Reading a minibinder interface on a CbrC family protein

The target was a CbrC family protein from the Streptomyces violaceusniger group, and the sequence used may represent just one domain of it. Its site was made up largely of strands and loops, with a mix of aromatic, polar and charged side chains.

Target sequence: MSASLPLSRYHPDSLARWSIRAATETCACCKCNTGWIYTATFYTAYEVNGRFCPWCIADGSAAERFAGEFTDSYGLDGVSEDVLHEVTRCTLGFDAWQDPHWFVHCKDAAAFIGEVGSTELAAHAEALDQLRTDMRLDGWHHGSQLEHFLTHLGGGATAMLFRCTVCGAHLAYADAS

Starting binder, 66 residues: MKEIKKPVIVQPKRGDKELTVSFPPGATAEAVRHPITGRIEYIVYSKDGTSRAPVLRSMFEDLLER

Structure prediction before any mutation:
Amino acid sequence: MSASLPLSRYHPDSLARWSIRAATETCACCKCNTGWIYTATFYTAYEVNGRFCPWCIADGSAAERFAGEFTDSYGLDGVSEDVLHEVTRCTLGFDAWQDPHWFVHCKDAAAFIGEVGSTELAAHAEALDQLRTDMRLDGWHHGSQLEHFLTHLGGGATAMLFRCTVCGAHLAYADAS
Amino acid sequence: MKEIKKPVIVQPKRGDKELTVSFPPGATAEAVRHPITGRIEYIVYSKDGTSRAPVLRSMFEDLLER
């Protein structure tokens, strides 16, 4: 099954399945029964009757035809217009509670790896340190409150884990309902 | 909260079911800090108060333009 899904630099194949499901309904874009339907968010000003298959997302036709985006362009400063277009219009989004946020690192977009808890995040010390630093600068959690939050990810809040497509460094941000 | 000037349609995830929510002009929108993560989120609310959905920051600014 996975051999037929589109390849994605910014949302690798094995992780993209969390944003799609096997389905028998037709794609709202190509009108074909492709066997898969994207189940995460899409944002547009125009009526869409149904959901898209991964292939119409990957080739950009769904975003173009329905004038929409899967991911916010804010936070993608410093990448080329081609990368911006690829991430926001041609890359499967991911299942998140808050609006999806994408990382830039080494002048390219990072790849979404998955939604993880504190145990998995601790195995990526660079991402945990970066998340801690970002949240300290933001000022919302302080001292022991921040450490308690970071060590309890996986319940009401989780980390969205990314990997730099250039250097391989991991990055994360927190997501909650 | 400010009244939106352009429509927005959101296909949010909700468990195993797809849910499409339409917000015509006359709905309202606001920017708020998420109480758990502290990140700013941009939310539209239906006029009758029965629906809400997050939207992209880039769309939030556009929804309020004339």

In the starting model, the binder's second strand paired with the target's backbone at F42 and T44. Binder residues 33 to 39 lay against the target's Q98, D138 to H141, and Y173 to S177, while binder residues 56 to 59 sat by the target's Y43 and D72. Each step was compared with the baseline, meaning the best design up to that point. All structures were computed, as was every verdict on whether binding rose, fell or held; nothing was measured.

The first step was E41L, in the binder's fifth strand, where the glutamate only grazed the target's Q98 and D99. Predicted affinity went down, and the swap was dropped. The variant could not be placed reliably on the target. Leucine may have been a poor neighbor for those polar residues, but such faint contacts explained little.

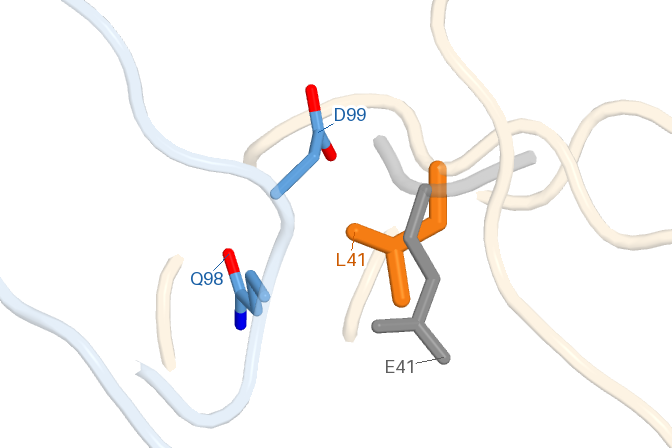
E41L beside the target's Q98 and D99, with the old side chain in gray, the new one in orange and target residues in blue. Here and below, any dashes link polar atoms that lie close in one sampled model; the description keeps to bonds found in a majority of the models.

Next came L56F, at a binder loop residue that rested against the target's Y43, T71 and D72. Our model estimated that binding hardly changed, so leucine stayed. Phenylalanine kept those neighbors and also reached the target's E69, F70 and D99, while the binder's M59 lost touch with the target's T44. A wider footprint brought no net gain, perhaps because much of the added surface was acidic and offered a nonpolar ring little.

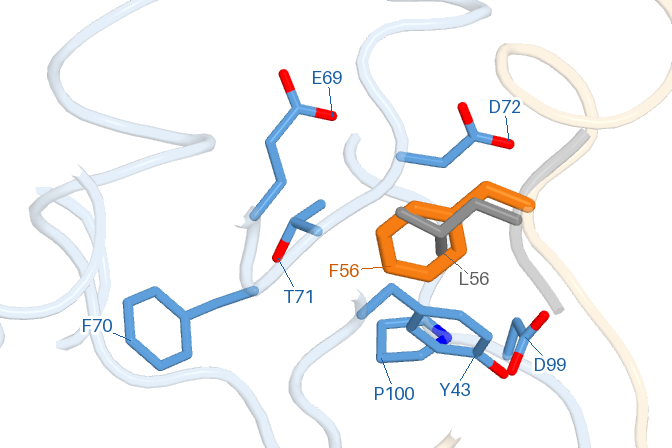
L56F among the target's Y43, E69 to D72, D99 and P100.

D16W changed a binder loop residue that had no lasting contact with the target. The variant was predicted to keep its affinity and was not adopted. Tryptophan found no partner either. Elsewhere, the binder's K13 and L56 picked up the target's D99, without evident benefit. Position 16 probably lay too far from the target for its side chain to matter.

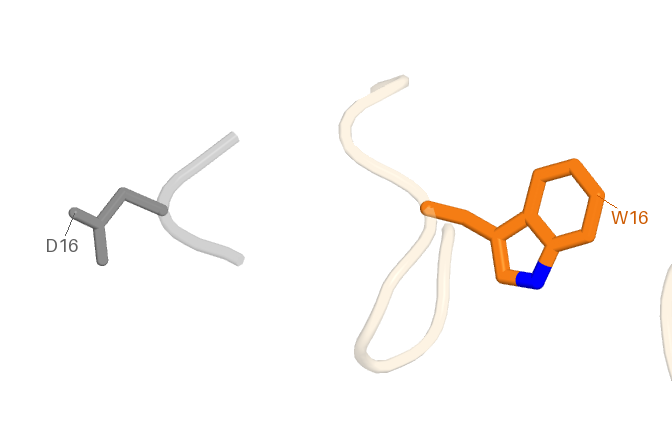
D16W, with the old binder laid onto the new pose and no target residue near enough to draw.

V55W replaced a binder loop valine that brushed the target's Y43 and D99. Carrying it, the binder formed a far weaker predicted interaction than the baseline, and the swap was discarded. No dependable pose emerged. A likely reading was that the indole ring needed more room than this spot offered: a light contact need not mean empty space.

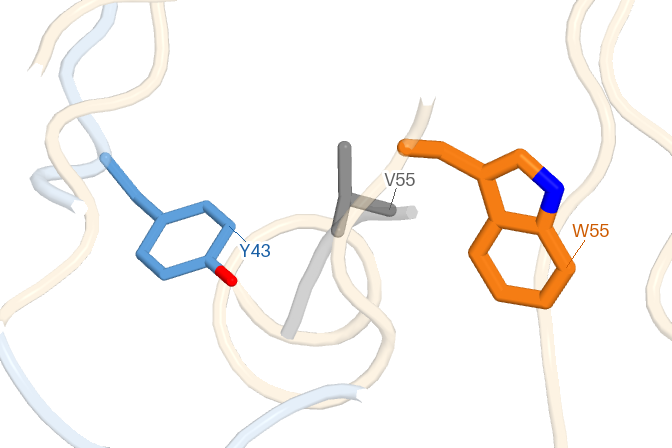
V55W by the target's Y43, with the variant laid onto the earlier design's pose.

Q11L fell in the binder's second strand. The glutamine paired backbone to backbone with the target's F42, lay against F42 and R51, and hydrogen-bonded to the backbone of G50. Predicted affinity stayed about the same, and glutamine was retained. Leucine preserved the pairing and the F42 contact, giving up the target's G50 and R51 while meeting V48. Nonpolar contact plausibly made up for the lost hydrogen bond.

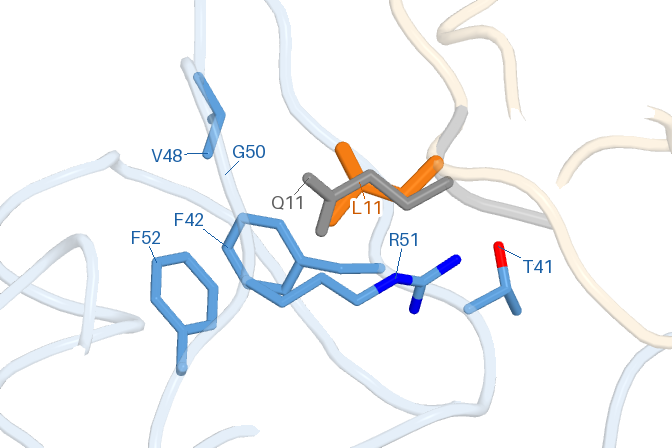
Q11L amid the target's T41, F42, V48 and G50 to F52.

The following step combined T37A and R39W. The binder's T37, in a loop, hydrogen-bonded to the target's Q98 and lay along A174 to A176. The binder's R39, in the fifth strand, hydrogen-bonded to the target's Q98 and the A174 backbone, leaned on Y173 and formed a salt bridge with D175. Our model estimated that the pair sharply diminished binding, and neither swap was kept. The complex could no longer be modelled with confidence. Removing both a hydroxyl and a positive charge probably dismantled this polar network, although the blame could not be divided between them.

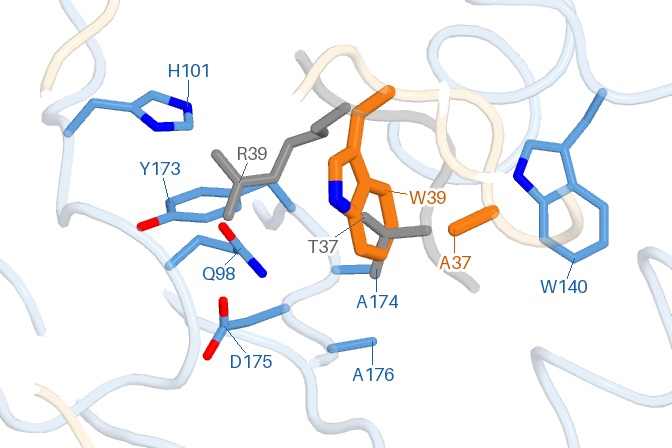
T37A and R39W near the target's Q98, H101, W140 and Y173 to A176.

K17R and L56R were then made together. The binder's K17, in the third strand, had no steady partner, and L56 lay against the target's Y43, T71 and D72. The variant held its predicted affinity, leaving the baseline unchanged. R17 remained unengaged, while R56 stayed by the target's Y43 and D72 and formed a salt bridge with E69. Meanwhile the binder's T37 lost its hydrogen bond to the target's Q98, and R39 let go of Q98 and A174. Gains and losses may have cancelled.

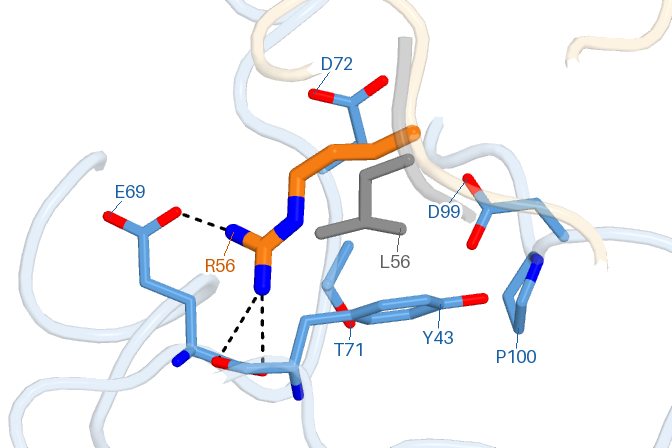
L56R among the target's Y43, E69, T71, D72, D99 and P100.

Another step paired I9V with L56P. The binder's I9, in the second strand, shared backbone hydrogen bonding with the target's T44 and touched Y46 and E47; L56 still met the target's Y43, T71 and D72. With both swaps, the binder formed a stronger predicted interaction, and this design became the baseline. V9 kept the pairing and lay against the target's T44 and Y46, and P56 retained Y43 and D72. The binder's S22 gained a hydrogen bond to the target's E47. Valine suits strands and may have fitted more neatly, but this step could not credit either swap alone.

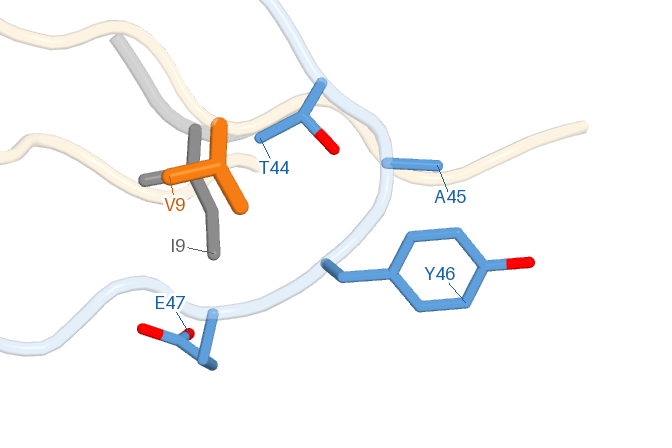
I9V alongside the target's T44, A45, Y46 and E47.

V10W altered the next residue of that strand, which rested on the target's Y43. Predicted affinity fell, so valine remained. Tryptophan left Y43 and only skimmed the target's T44. The binder's Q11 also lost its backbone pairing with the target's F42, and the binder's R33 lost its salt bridge with D138. The large ring seemed to have pushed the strand out of position, with effects across the interface.

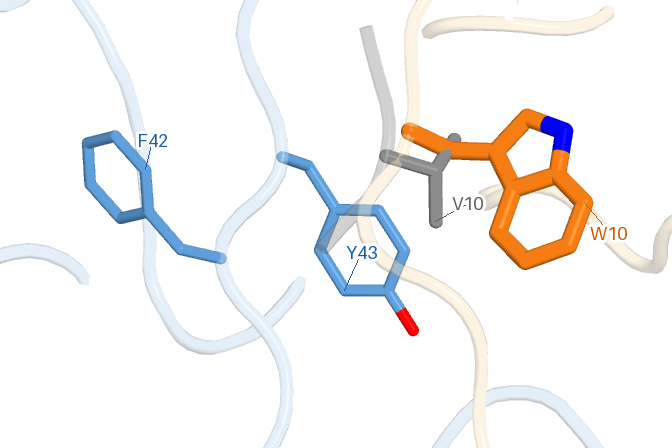
V10W next to the target's F42 and Y43.

P12A replaced a proline in the same binder strand, one that touched the target's R51 and hydrogen-bonded to it through the backbone. Our model estimated that the swap greatly boosted binding, and it entered the baseline. Alanine itself made only glancing contact with the target's T39 to T41 and R51. However, the binder's E18 gained a salt bridge with the target's R21, and the binder's K13 met the target's D95 as R14 left it. Proline restricts the backbone and lacks an amide hydrogen, so removing it may have let the strand and its neighbors settle better.

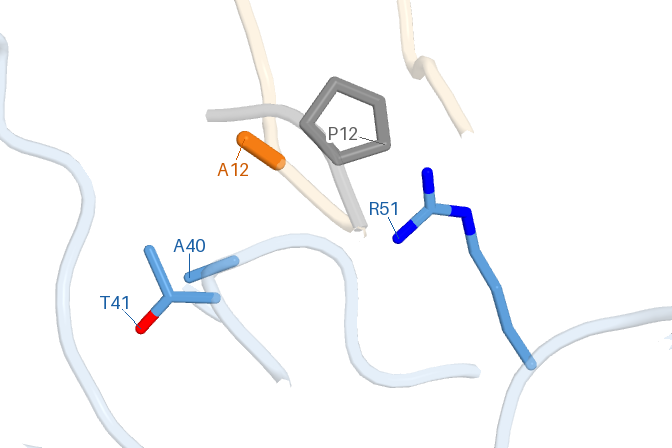
P12A near the target's A40, T41 and R51.

K13Y changed the adjacent binder lysine, which now lay against the target's D95. The variant lost affinity in the prediction and was set aside. Tyrosine still touched D95, so the contacts alone did not explain the drop. One possibility was that a positive charge suited the aspartate better than a neutral ring did.

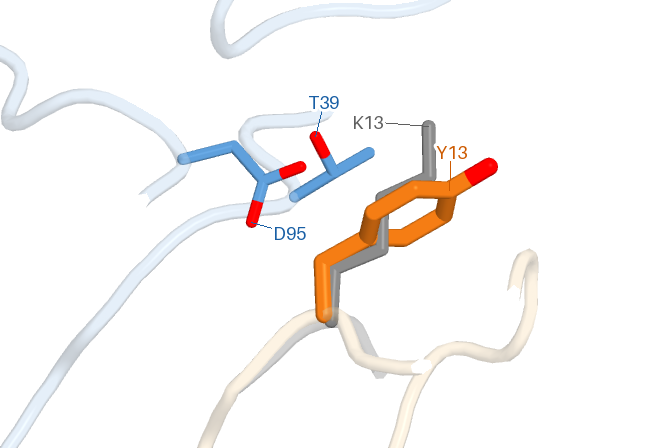
K13Y beside the target's T39 and D95.

P56L restored the binder's original loop residue, replacing a proline that touched the target's Y43 and D72. Carrying leucine, the binder was predicted to interact more strongly, and the baseline was updated. L56 additionally reached the target's T71 and P100, and the backbone of the binder's R57 gained a hydrogen bond to the target's D99. Greater reach and a freer backbone could both have helped. This suggested that I9V had driven the earlier joint gain, though P12A had changed the background in between.

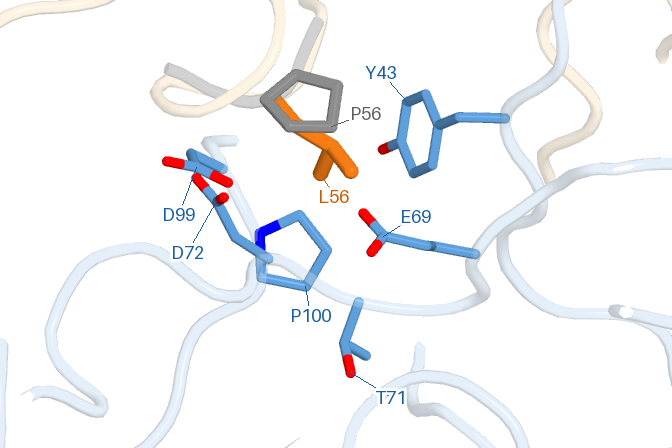
P56L among the target's Y43, E69, T71, D72, D99 and P100.

P7E and L19M came as a pair. The binder's P7, in a loop, sat against the target's A45, and L19, in the third strand, made a backbone hydrogen bond to the target's R51. Predicted affinity dropped steeply, and both swaps were rejected. The model found no trustworthy arrangement of the complex. A new negative charge near the target's E47 may have been unwelcome, or methionine may have disturbed the binder's own fold; the step could not distinguish these.

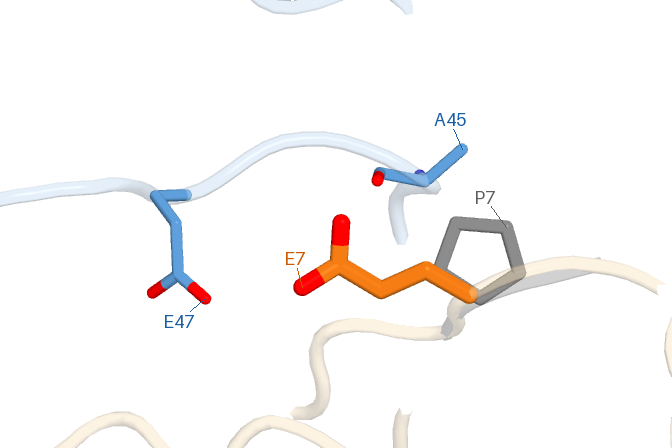
P7E by the target's A45 and E47, with the variant laid onto the earlier design's pose.

I36L concerned a binder loop residue whose backbone hydrogen-bonded to the target's H141 and which lay against A176. Our model estimated essentially no change in binding, and isoleucine stayed. Leucine reproduced both contacts. Since the hydrogen bond came from the backbone, a different branching pattern presumably mattered little.

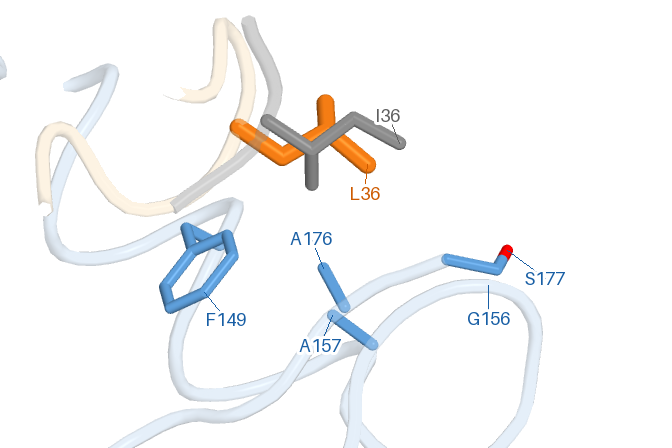
I36L near the target's F149, G156, A157, A176 and S177.

V9E returned to the binder's second strand, where valine paired with the target's T44 and, in this baseline, touched Y46 and E47. The variant lost much of its predicted affinity and was not carried forward. Its placement on the target became uncertain. Glutamate likely put like charges together at the target's E47 and removed the nonpolar surface that both isoleucine and valine had offered Y46.

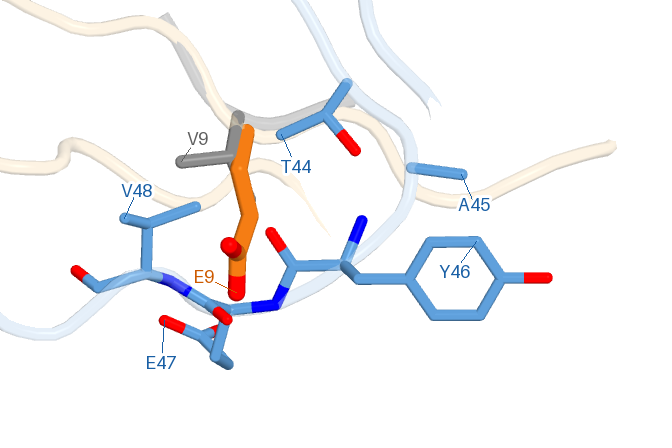
V9E beside the target's T44 to V48, with the variant laid onto the earlier design's pose.

I36F put a ring in place of the binder isoleucine that contacted the target's H141 and A176. The resulting interaction matched the baseline in predicted strength, so the swap was not taken up. Phenylalanine made the same contacts as isoleucine and leucine. The position appeared to have room for varied hydrophobic shapes without rewarding extra size.

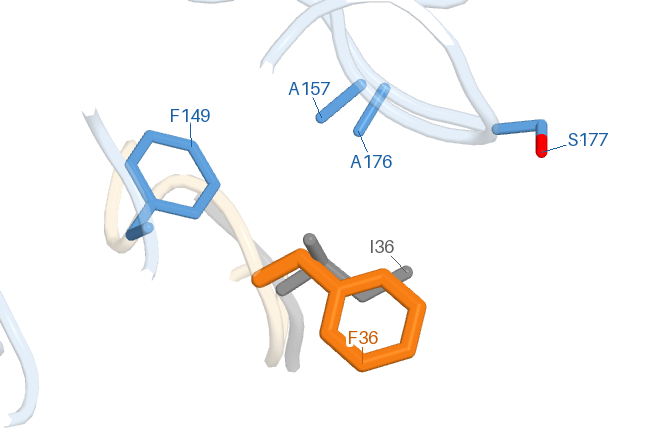
I36F near the target's F149, A157, A176 and S177.

Q11N shortened the binder glutamine that paired with the target's F42, touched R51 and hydrogen-bonded to the G50 backbone. Predicted affinity went down sharply, and glutamine was kept. Asparagine held on to F42 and R51 but missed G50, and the binder lost its contacts with the target's A45, D99 and P100. The missing G50 bond could not be the whole story, since leucine had done without it in an earlier baseline. Asparagine perhaps offered neither glutamine's reach nor leucine's nonpolar surface, and it is also less comfortable in strands.

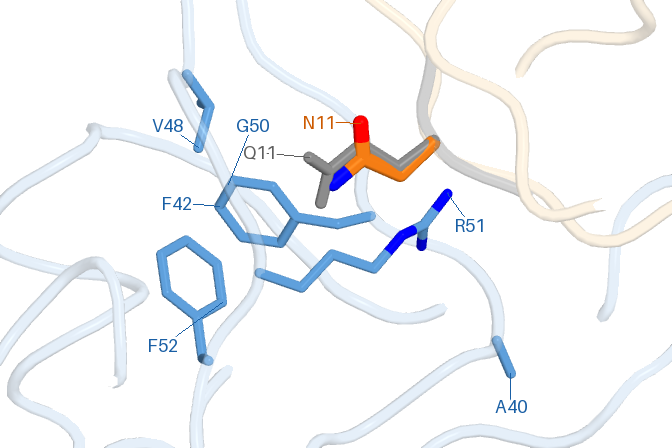
Q11N amid the target's A40, F42, V48 and G50 to F52.

K13R replaced the binder lysine, which in this baseline leaned on the target's T39. Our model estimated that binding was about unchanged, and lysine stayed. Arginine formed a salt bridge with the target's D95 and hydrogen-bonded to T39 and the W18 backbone. Such bonds may barely repay the cost of shedding water. Together with the tyrosine result, this was consistent with a preference for positive charge.

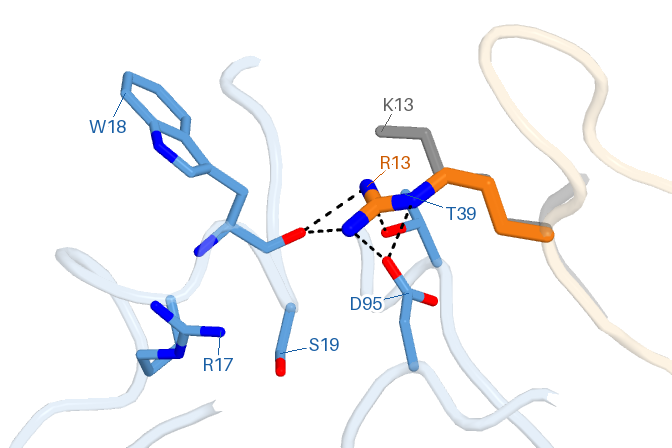
K13R near the target's R17, W18, S19, T39 and D95.

The best design overall was the one reached with P56L. It differed from the start only by I9V and P12A, had a confidently modelled interface, and was predicted to bind far better.

Final binder: MKEIKKPVVVQAKRGDKELTVSFPPGATAEAVRHPITGRIEYIVYSKDGTSRAPVLRSMFEDLLER

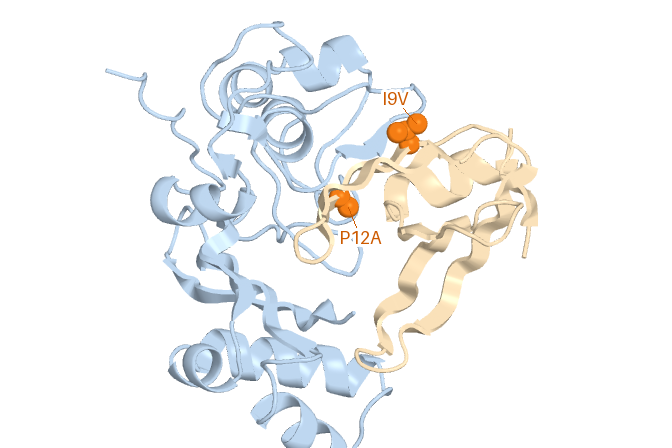
The whole final complex, with the target in pale blue, the binder in pale orange and side chains that differ from the start as orange spheres.

For this target, the predictions favored a binder strand paired with the target's F42 and T44. It did best with compact, branched hydrophobic residues at binder positions 9 and 10, glutamine or leucine at 11, alanine over proline at 12, and lysine or arginine at 13. Glutamate at 9, tryptophan at 10, asparagine at 11 and tyrosine at 13 were choices to avoid.

Beyond that strand, the predictions favored keeping the binder's T37 and R39, tested only together, against the target's Q98 and Y173 to A176, along with E41 nearby. Binder position 36 accepted each hydrophobic residue tried. Over the target's Y43 and D72, position 56 preferred leucine to proline and gained nothing from larger side chains, while position 55 did not tolerate tryptophan. The joint change of the binder's P7 and L19 was also disfavored. The modelled salt bridges from the binder's E18 and R33 to the target's R21 and D138, and the hydrogen bonds from the binder's R57 and S58 to the target's D72, supported the interface but were never tested directly. Overall, the predictions favored a well-seated strand over added bulk.